# Nanobody substitutions against a DUF2262 domain-containing protein

The target, a DUF2262 domain-containing protein from Eubacteriales: MYNFTLDQFIHKKVIEINDRYPLFIFEENVTLMIECSWRLRDNETIVVGCSEYNSKETHKKTHKKLLDLLKGQAIQHIECIPPVSDLLIHFSNGLYLELFSNSTEYESWTLADEKGFQLVSAPGGKVCFFE

The starting nanobody, numbered sequentially along its chain: QVQLVESGGGLVQAGGSLRLSCAASGITDILDVMAWYRQDPGKQRALVARISRRGFPIYDDSVKGRFTISRDNAKNTVHLQMNSLKPEDTAVYYCNALDYSLSAQYWGQGTQVTVSS

Computed backbone of the complex, before any changes:
């Protein structure tokens, strides 16, 4: 059981997705930096894959699709999943963003605000909380 | 005991440059996230730039294109190259570092940056 809550992020909308890693920017300058494997799916199908996002030939169109699907969508559910800190975000349009912590040496993802809140999927999938 | 020591602050005219440095001591491993925050009088600290262990940076929008964060893991140092400085950049700048294994957060003493018009 984790000693933090993610309830403060429910209803926050995606404002922008920067063309790096990627980096999500939500309302009130909340950021999600993704440095790991991920996917965007509906209930049955992968809709956007990090494989295509990380390919030079397909990056630009994949980023545009990701942004078009998620800009303005609100977080309905967000969950850090034990034991290795995968992250699940369910959006208002029914899509799921899933992050798969996959590093023994580096951060996998970081959820942060500009005031010092940081929730980190740290090396090995340890969850570190700072504020 | 881990200590963060900033240097490189001072007085500079608008349009000028400063390079802030922060060295960590009392640690045997590489620190995880390293960052620079600023504090204006009467306000909470705000992130200026952060750099992950991989070296991936995030910048506040107001400094993008003018400031560059970098780290030297062999020396456990982080730097902030501050170019095209504006009077609005005047603040106390704090070095920050995280250690995931200890769930610890460290802060420097702060260094004053003053940009005159």
């Amino acid at each position: 059981m984790y000693n933090f809550t993610l309830d403060q992020f429910i209803h926050k909308k995606v404002i922008e997705i920067n063309d790096r890693y990627p980096l999500f920017i939500f309302e009130e300058n909340v950021t999600l930096m993704i440095e790991c494997s991920w996917r965007l799916r509906d209930n049955e199908t992968i809709v956007v894959g990090c494989s295509e996002y990380n390919s030079k030939e397909t990056h630009k169109k994949t980023h545009k699709k990701l942004l078009d699907l998620l800009k303005g969508q609100a977080i309905q559910h967000i969950e850090c999943i034990p034991p290795v800190s995968d992250l699940l975000i369910h959006f208002s349009n029914g899509l799921y963003l899933e992050l798969f912590s996959n590093s023994t040496e580096y951060e996998s993802w970081t959820l942060a605000d500009e005031k010092g809140f940081q929730l980190v999927s740290a090396p090995g999938g340890k969850v570190c909380f700072f504020e | 005991q881990v200590q963060l020591v900033e240097s490189g602050g001072g007085l500079v005219q608008a349009g000028g440059s400063l390079r802030l440095s922060c060295a960590a001591s009392g640690i045997t491993d590489i620190l995880d996230v390293m960052a620079w925050y600023r504090q204006d009088p009467g306000k909470q600290r705000a992130l200026v730039a952060r750099i992950s262990r991989r070296g991936f940076p995030i910048y506040d929008d107001s400094v993008k294109g003018r400031f560059t964060i970098s780290r030297d893991n062999a020396k456990n140092t982080v730097h902030l190259q501050m170019n095209s400085l504006k009077p609005e950049d005047t603040a106390v700048y704090y070095c920050n570092a995280l250690d995931y294994s200890l769930s610890a957060q460290y802060w420097g003493q702060g260094t004053q940056v003053t940009v005159s018009s």

All structures and effects on binding described here were computed, not measured in a laboratory.

## Gln105His

The first mutant replaced Gln105 in the binder's CDR3, which lay against target Phe130, with histidine. Its predicted binding fell far below that of the parent sequence, and it was discarded. No reliable pose emerged, so the contacts could not explain the loss.

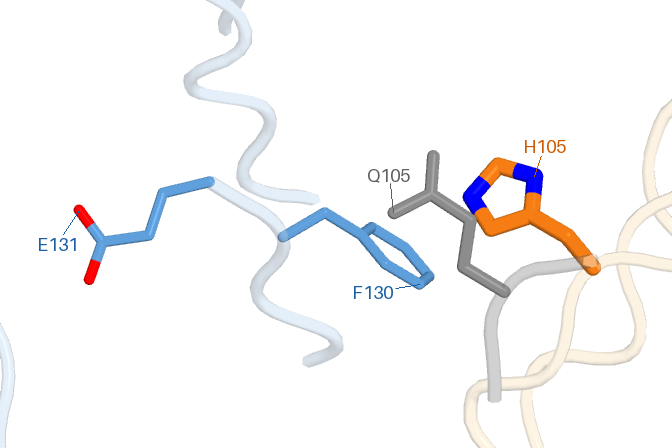
Gln105His near target Phe130 and Glu131, with the old side chain in gray, the new one in orange and target residues in blue. The close-ups each come from a single predicted structure, whose polar contacts are dashed; the text counts only contacts that most of the models share.

## Arg50Ala + Ser103Glu

Binder Arg50 in CDR2 grazed target Thr31, Thr110, Ala112 and Gln118, while Ser103 in CDR3 brushed target Lys126 and Phe130. The double mutant was predicted to bind less strongly than the parent sequence and was dropped. Ala50 made no lasting contact, whereas Glu103 formed a salt bridge with target Lys126. Removing the long arginine may have cost more than the bridge supplied.

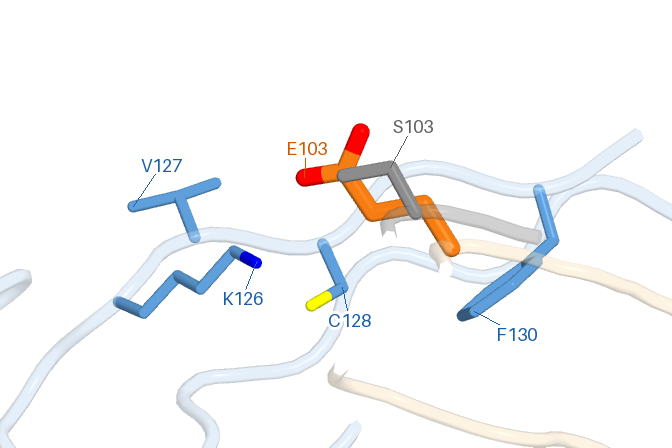
Ser103Glu beside target Lys126, Val127, Cys128 and Phe130.

## Tyr100Glu

Binder Tyr100 in CDR3 hydrogen-bonded to target Glu107 and nestled among that residue, Val120, Ala122, Pro123, Cys128 and Phe130. Its backbone bonded to target Lys126. The computed verdict on Tyr100Glu was neutral, and tyrosine stayed.

Glu100 kept the backbone bond and some packing but, like binder Asp32, now placed a negative charge near target Glu107. New packing and a backbone hydrogen bond from binder Val33 to that glutamate may have compensated.

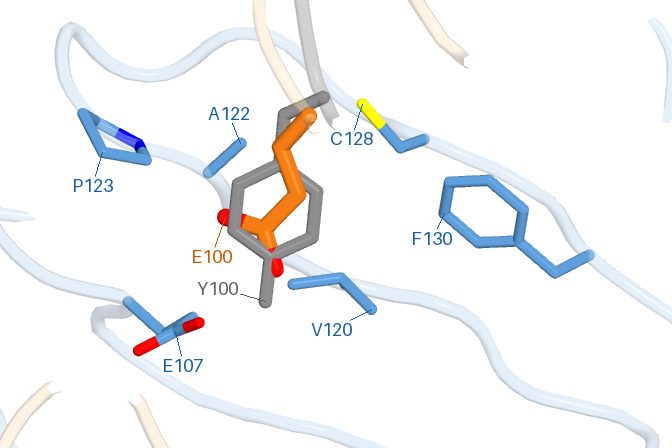
Tyr100Glu among target Glu107, Val120, Ala122, Pro123, Cys128 and Phe130.

## Ser52His + Tyr100Phe

This mutant enlarged binder Ser52 in CDR2, which lightly touched target Glu35 and Glu107, and removed the Tyr100 hydroxyl that bonded to target Glu107. Its modelled grip loosened greatly, so the parent sequence stood. Without a dependable pose, neither crowding by histidine nor loss of the hydroxyl could be singled out as the cause.

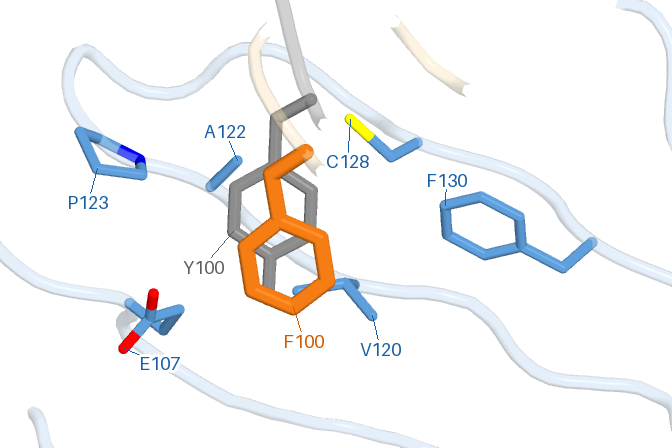
Tyr100Phe with target Glu107, Val120, Ala122, Pro123, Cys128 and Phe130.

## Ser103Glu

Binder Ser103, at the fringe of target Lys126 and Phe130, was now changed alone. Predicted affinity went up, and this mutant became the parent sequence.

Glu103 lay along target Lys126 and formed a salt bridge with it, probably supplying the reach and charge that serine lacked. The comparison also implicated Arg50Ala in the earlier loss.

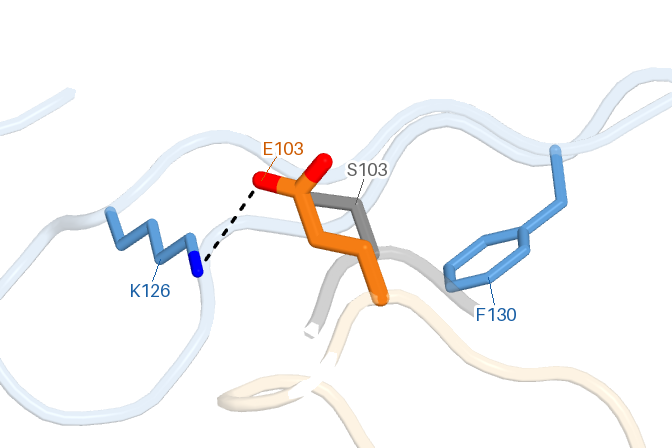
Ser103Glu next to target Lys126 and Phe130.

## Ser52Asp

In the new parent sequence, binder Ser52 hydrogen-bonded to target Glu35. The prediction for aspartate here was a large loss of affinity, and serine was retained.

Asp52 gave up that bond and sat near the like charge of target Glu107. Binder Arg53 also lost its backbone bond to Glu107, and binder Phe56 came away from target Met33 and Glu35. Repulsion in this acidic patch probably unsettled the loop.

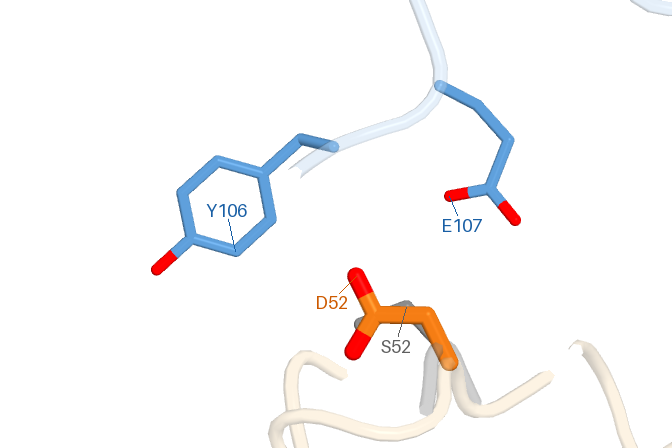
Ser52Asp near target Tyr106 and Glu107, with the old binder superimposed on the new pose.

## Ser52Asp + Arg54His

Here the replacement of binder Ser52, the partner of target Glu35, was combined with a change at binder Arg54, which salt-bridged to Glu35 and rested on target Tyr106. The mutant underperformed the parent sequence in predicted binding and was set aside.

Asp52 again neighboured target Glu107, and the same loop contacts disappeared. His54 kept Tyr106 but traded the salt bridge for a hydrogen bond to the target's Glu105 backbone. The pose shifted, bringing binder Gln44 to target Glu114 and binder Asp61 to target Asn18, which may have made the loss milder than with Ser52Asp alone.

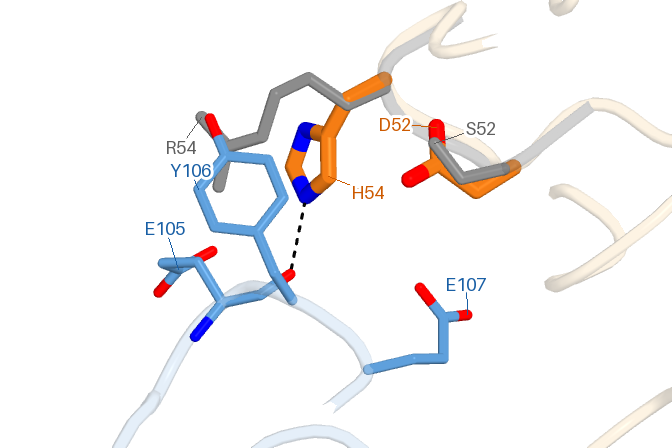
Ser52Asp + Arg54His near target Glu105, Tyr106 and Glu107, with the old binder superimposed on the new pose.

## Ser101Asn + Ala104Leu

In the binder's CDR3, Ser101 made a backbone hydrogen bond with target Lys126, and Ala104 skimmed target Phe130. The mutant was expected to bind about as strongly as the parent sequence and was not adopted. Asn101 kept the bond, which needed no particular side chain, and Leu104 remained peripheral despite its bulk.

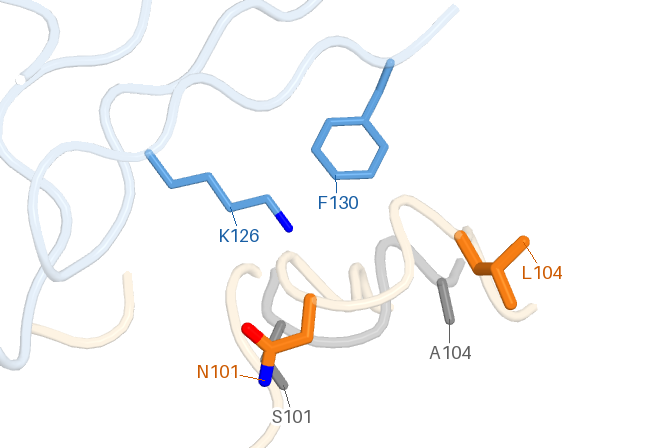
Ser101Asn + Ala104Leu beside target Lys126 and Phe130.

## Phe56Tyr + Ile58Leu

Binder Phe56 lay against target Tyr21, Met33 and Glu35, and binder Ile58 against target Leu23, Thr31 and Met33. The computed verdict on these CDR2 substitutions was a gain, and both entered the parent sequence.

Tyr56 kept Tyr21 and Glu35 but left Met33, while Leu58 touched the same residues as isoleucine. The contacts did not explain the gain, and neither substitution could be credited alone.

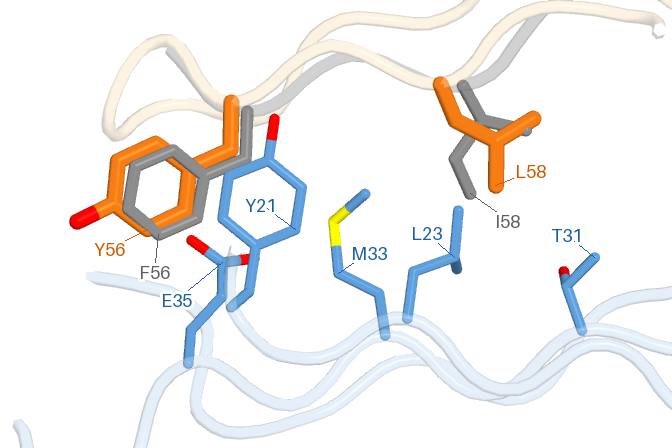
Phe56Tyr + Ile58Leu against target Tyr21, Leu23, Thr31, Met33 and Glu35.

## Met34His + Arg53Met

Binder Met34 in CDR1 had no persistent target contact. Binder Arg53 in CDR2 leaned on target Tyr106, hydrogen-bonded to the Glu105 backbone, and used its own backbone to bond to target Glu107. The two substitutions tightened the predicted grip and were carried forward.

His34 likewise stayed clear of the target. Met53 lost the Glu105 bond but kept the backbone bond and fitted against target Tyr106, Glu107 and Pro123, while binder Tyr56 reached target Met33. A flexible, nonpolar side chain plausibly suited the tyrosine and proline rings.

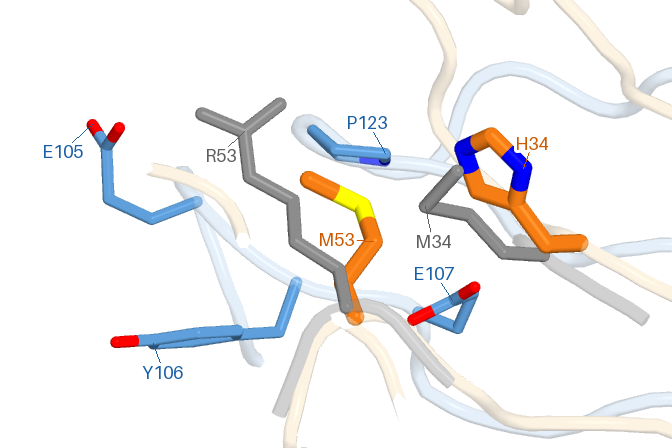
Met34His + Arg53Met, with target Glu105, Tyr106, Glu107 and Pro123.

## Tyr56Phe + Leu58Tyr

Binder Tyr56 now covered target Tyr21, Met33 and Glu35, and binder Leu58 met target Leu23, Thr31 and Met33. Under these substitutions, computed affinity held steady, and the parent sequence was kept. Phe56 preserved the tyrosine's contacts, suggesting that the ring mattered more than the hydroxyl. Tyr58 retained Leu23 and Thr31 but not Met33.

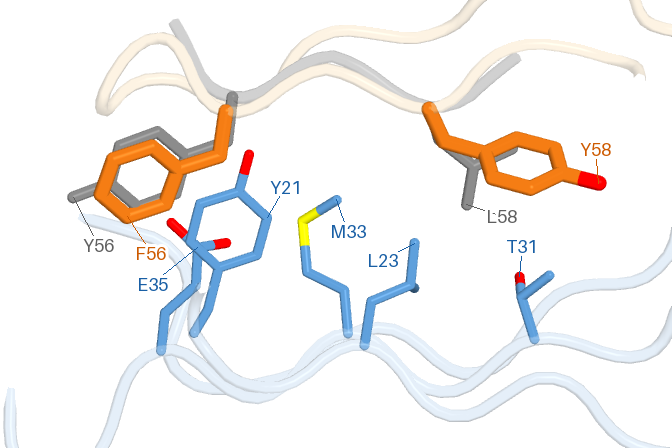
Tyr56Phe + Leu58Tyr against target Tyr21, Leu23, Thr31, Met33 and Glu35.

## Pro57Ile + Leu98Ile

Binder Pro57 in CDR2 only grazed target Tyr21 and Met33, while Leu98 in CDR3 rested on target Phe130. The prediction suggested no real difference in affinity, and neither substitution was kept.

Ile98 still met Phe130, and Ile57 gained a backbone hydrogen bond to target Tyr21. Losses nearby may have offset this: binder Arg54 gave up a bond to the target's Glu107 backbone, and binder Leu58 left target Met33.

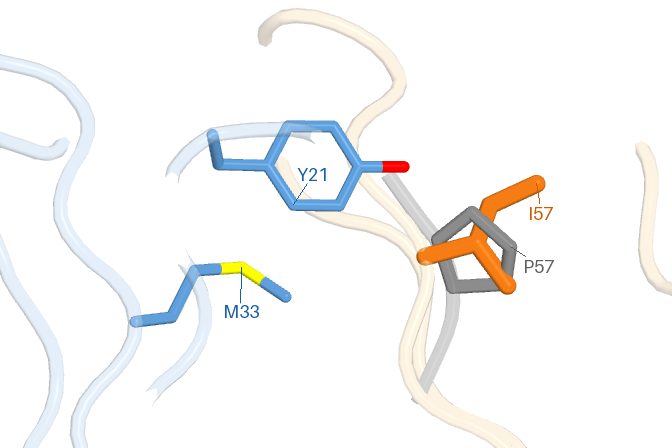
Pro57Ile beside target Tyr21 and Met33.

## Ser52Thr + Leu58Ile

This mutant altered binder Ser52, hydrogen-bonded to target Glu35, and binder Leu58, seated on target Leu23, Thr31 and Met33. Its modelled binding paralleled that of the parent sequence, which stayed in place.

Thr52 kept the bond and also pressed against Glu35, so another small hydroxyl side chain apparently served equally well. Ile58 lost Thr31, while binder Arg50 settled against target Gln118.

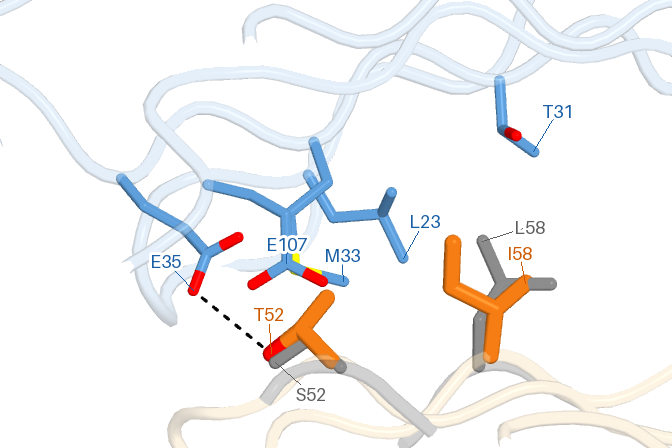
Ser52Thr + Leu58Ile near target Leu23, Thr31, Met33, Glu35 and Glu107.

## Met53Arg

Binder Met53, which lay against target Tyr106, Glu107 and Pro123, was returned to arginine with His34 left in place. The mutant was predicted to bind less strongly, so methionine stayed.

Arg53 recovered its bond to the target's Glu105 backbone but lost the packing against Glu107 and Pro123. This reversal isolated the benefit of methionine and suggested that close packing was worth more here than positive charge, despite the nearby acids.

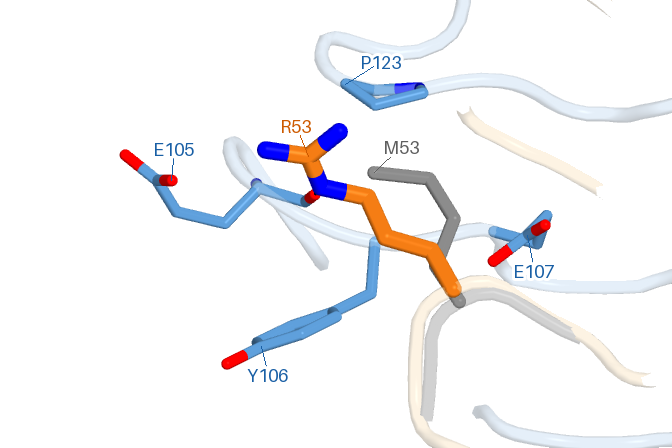
Met53Arg with target Glu105, Tyr106, Glu107 and Pro123.

## Ser52Ala + Ala104Thr

These substitutions removed the binder's Ser52 hydroxyl, bonded to target Glu35, and enlarged binder Ala104 at the edge of target Phe130. The computed verdict was a large loss, and the mutant was rejected.

Ala52 merely brushed target Glu107, and Thr104 stayed peripheral. The pose moved, with binder Arg50 bridging to target Glu35 and binder Arg54 to target Glu105, while binder Met53 lost Tyr106 and Glu107. The missing hydroxyl was the likelier cause, though it was not tested alone.

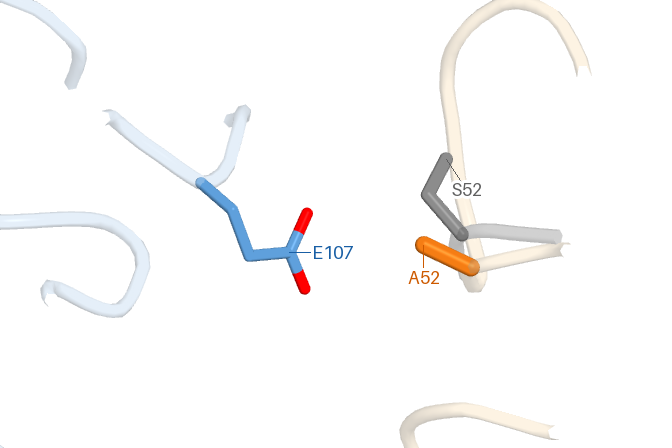
Ser52Ala near target Glu107, with the old binder superimposed on the new pose.

## Leu58Pro + Glu103Asp

Binder Leu58 touched target Leu23, Thr31 and Met33, and binder Glu103 both lay along target Lys126 and salt-bridged to it. Changing them loosened the predicted grip, and the parent sequence remained.

Pro58 lost Thr31, and the shorter Asp103 kept the bridge without the packing. Either that shorter reach or proline's constraint on the backbone could have been responsible.

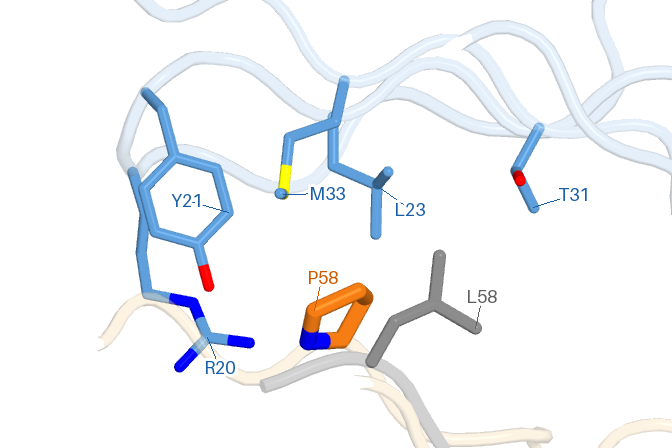
Leu58Pro near target Arg20, Tyr21, Leu23, Thr31 and Met33.

## Asp32Thr + Arg50Gly

Binder Asp32 in CDR1 skimmed target Glu107, and binder Arg50 lightly touched target Thr31, Ala112 and Gln118. Expected affinity held steady under the two substitutions, which were not adopted.

Thr32 remained marginal, Gly50 made no lasting contact, and binder Leu58 lost target Thr31. Arg50 was thus dispensable in this setting, unlike with Arg50Ala earlier. Removing an acid near target Glu107 may have offset a cost, but the contacts did not settle this.

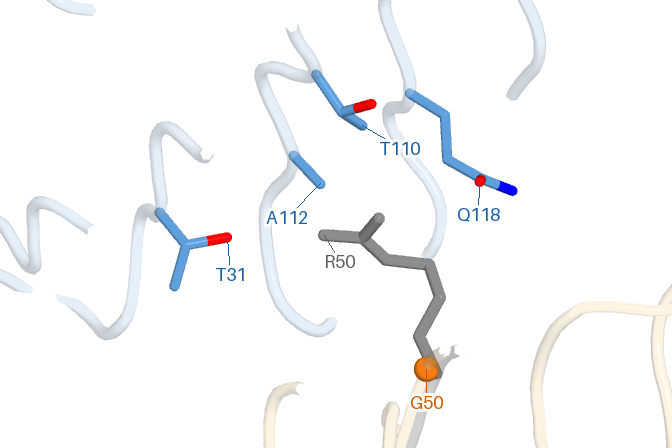
Arg50Gly near target Thr31, Thr110, Ala112 and Gln118.

## Leu58Asp

Binder Leu58, on the mostly nonpolar patch of target Leu23, Thr31 and Met33, was replaced by an acid. The prediction pointed to no real change in affinity, and leucine stayed.

Asp58 lost Met33 but still touched Leu23 and Thr31, and hydrogen-bonded to the latter. Binder Arg50 gained packing on target Gln118, while binder Met53 left target Pro123. The new bond may have made up for the lost nonpolar contact.

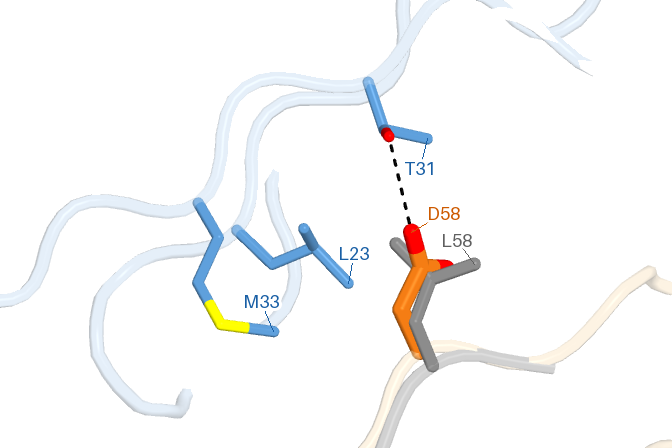
Leu58Asp against target Leu23, Thr31 and Met33.

## The final design and what the target wants

The best design carried Met34His + Arg53Met + Phe56Tyr + Ile58Leu + Ser103Glu. It was predicted to bind far better than the starting nanobody, with a confidently modelled interface.

Its sequence: QVQLVESGGGLVQAGGSLRLSCAASGITDILDVHAWYRQDPGKQRALVARISMRGYPLYDDSVKGRFTISRDNAKNTVHLQMNSLKPEDTAVYYCNALDYSLEAQYWGQGTQVTVSS

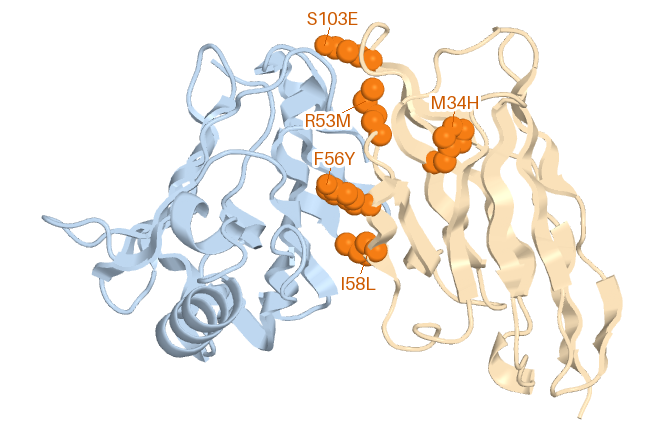
The whole final complex, with the target in pale blue, the binder in pale orange and side chains that differ from the start as orange spheres.

The binder's CDR2 and CDR3 carried most of the modelled interface. In CDR2, the predictions favored a small hydroxyl side chain at position 52 for target Glu35, and methionine over arginine at 53 for target Tyr106, Glu107 and Pro123. Binder Arg54 supplied a salt bridge to Glu35, and an aromatic ring at 56 covered target Tyr21 and Met33. Position 58 was permissive, accepting even aspartate.

In CDR3, the predictions favored glutamate at 103 for target Lys126, and glutamine at 105 beside target Phe130, where leucine or isoleucine at 98 also fitted. Tyr100 made broad contacts, yet glutamate there was tolerated, so a well-connected residue was not necessarily irreplaceable.

The clearest substitutions to avoid were aspartate at binder position 52 and histidine at 105. Alanine or histidine at 52, alanine at 50, and proline at 58 paired with aspartate at 103 also warranted caution, although their predicted losses came only in double mutants.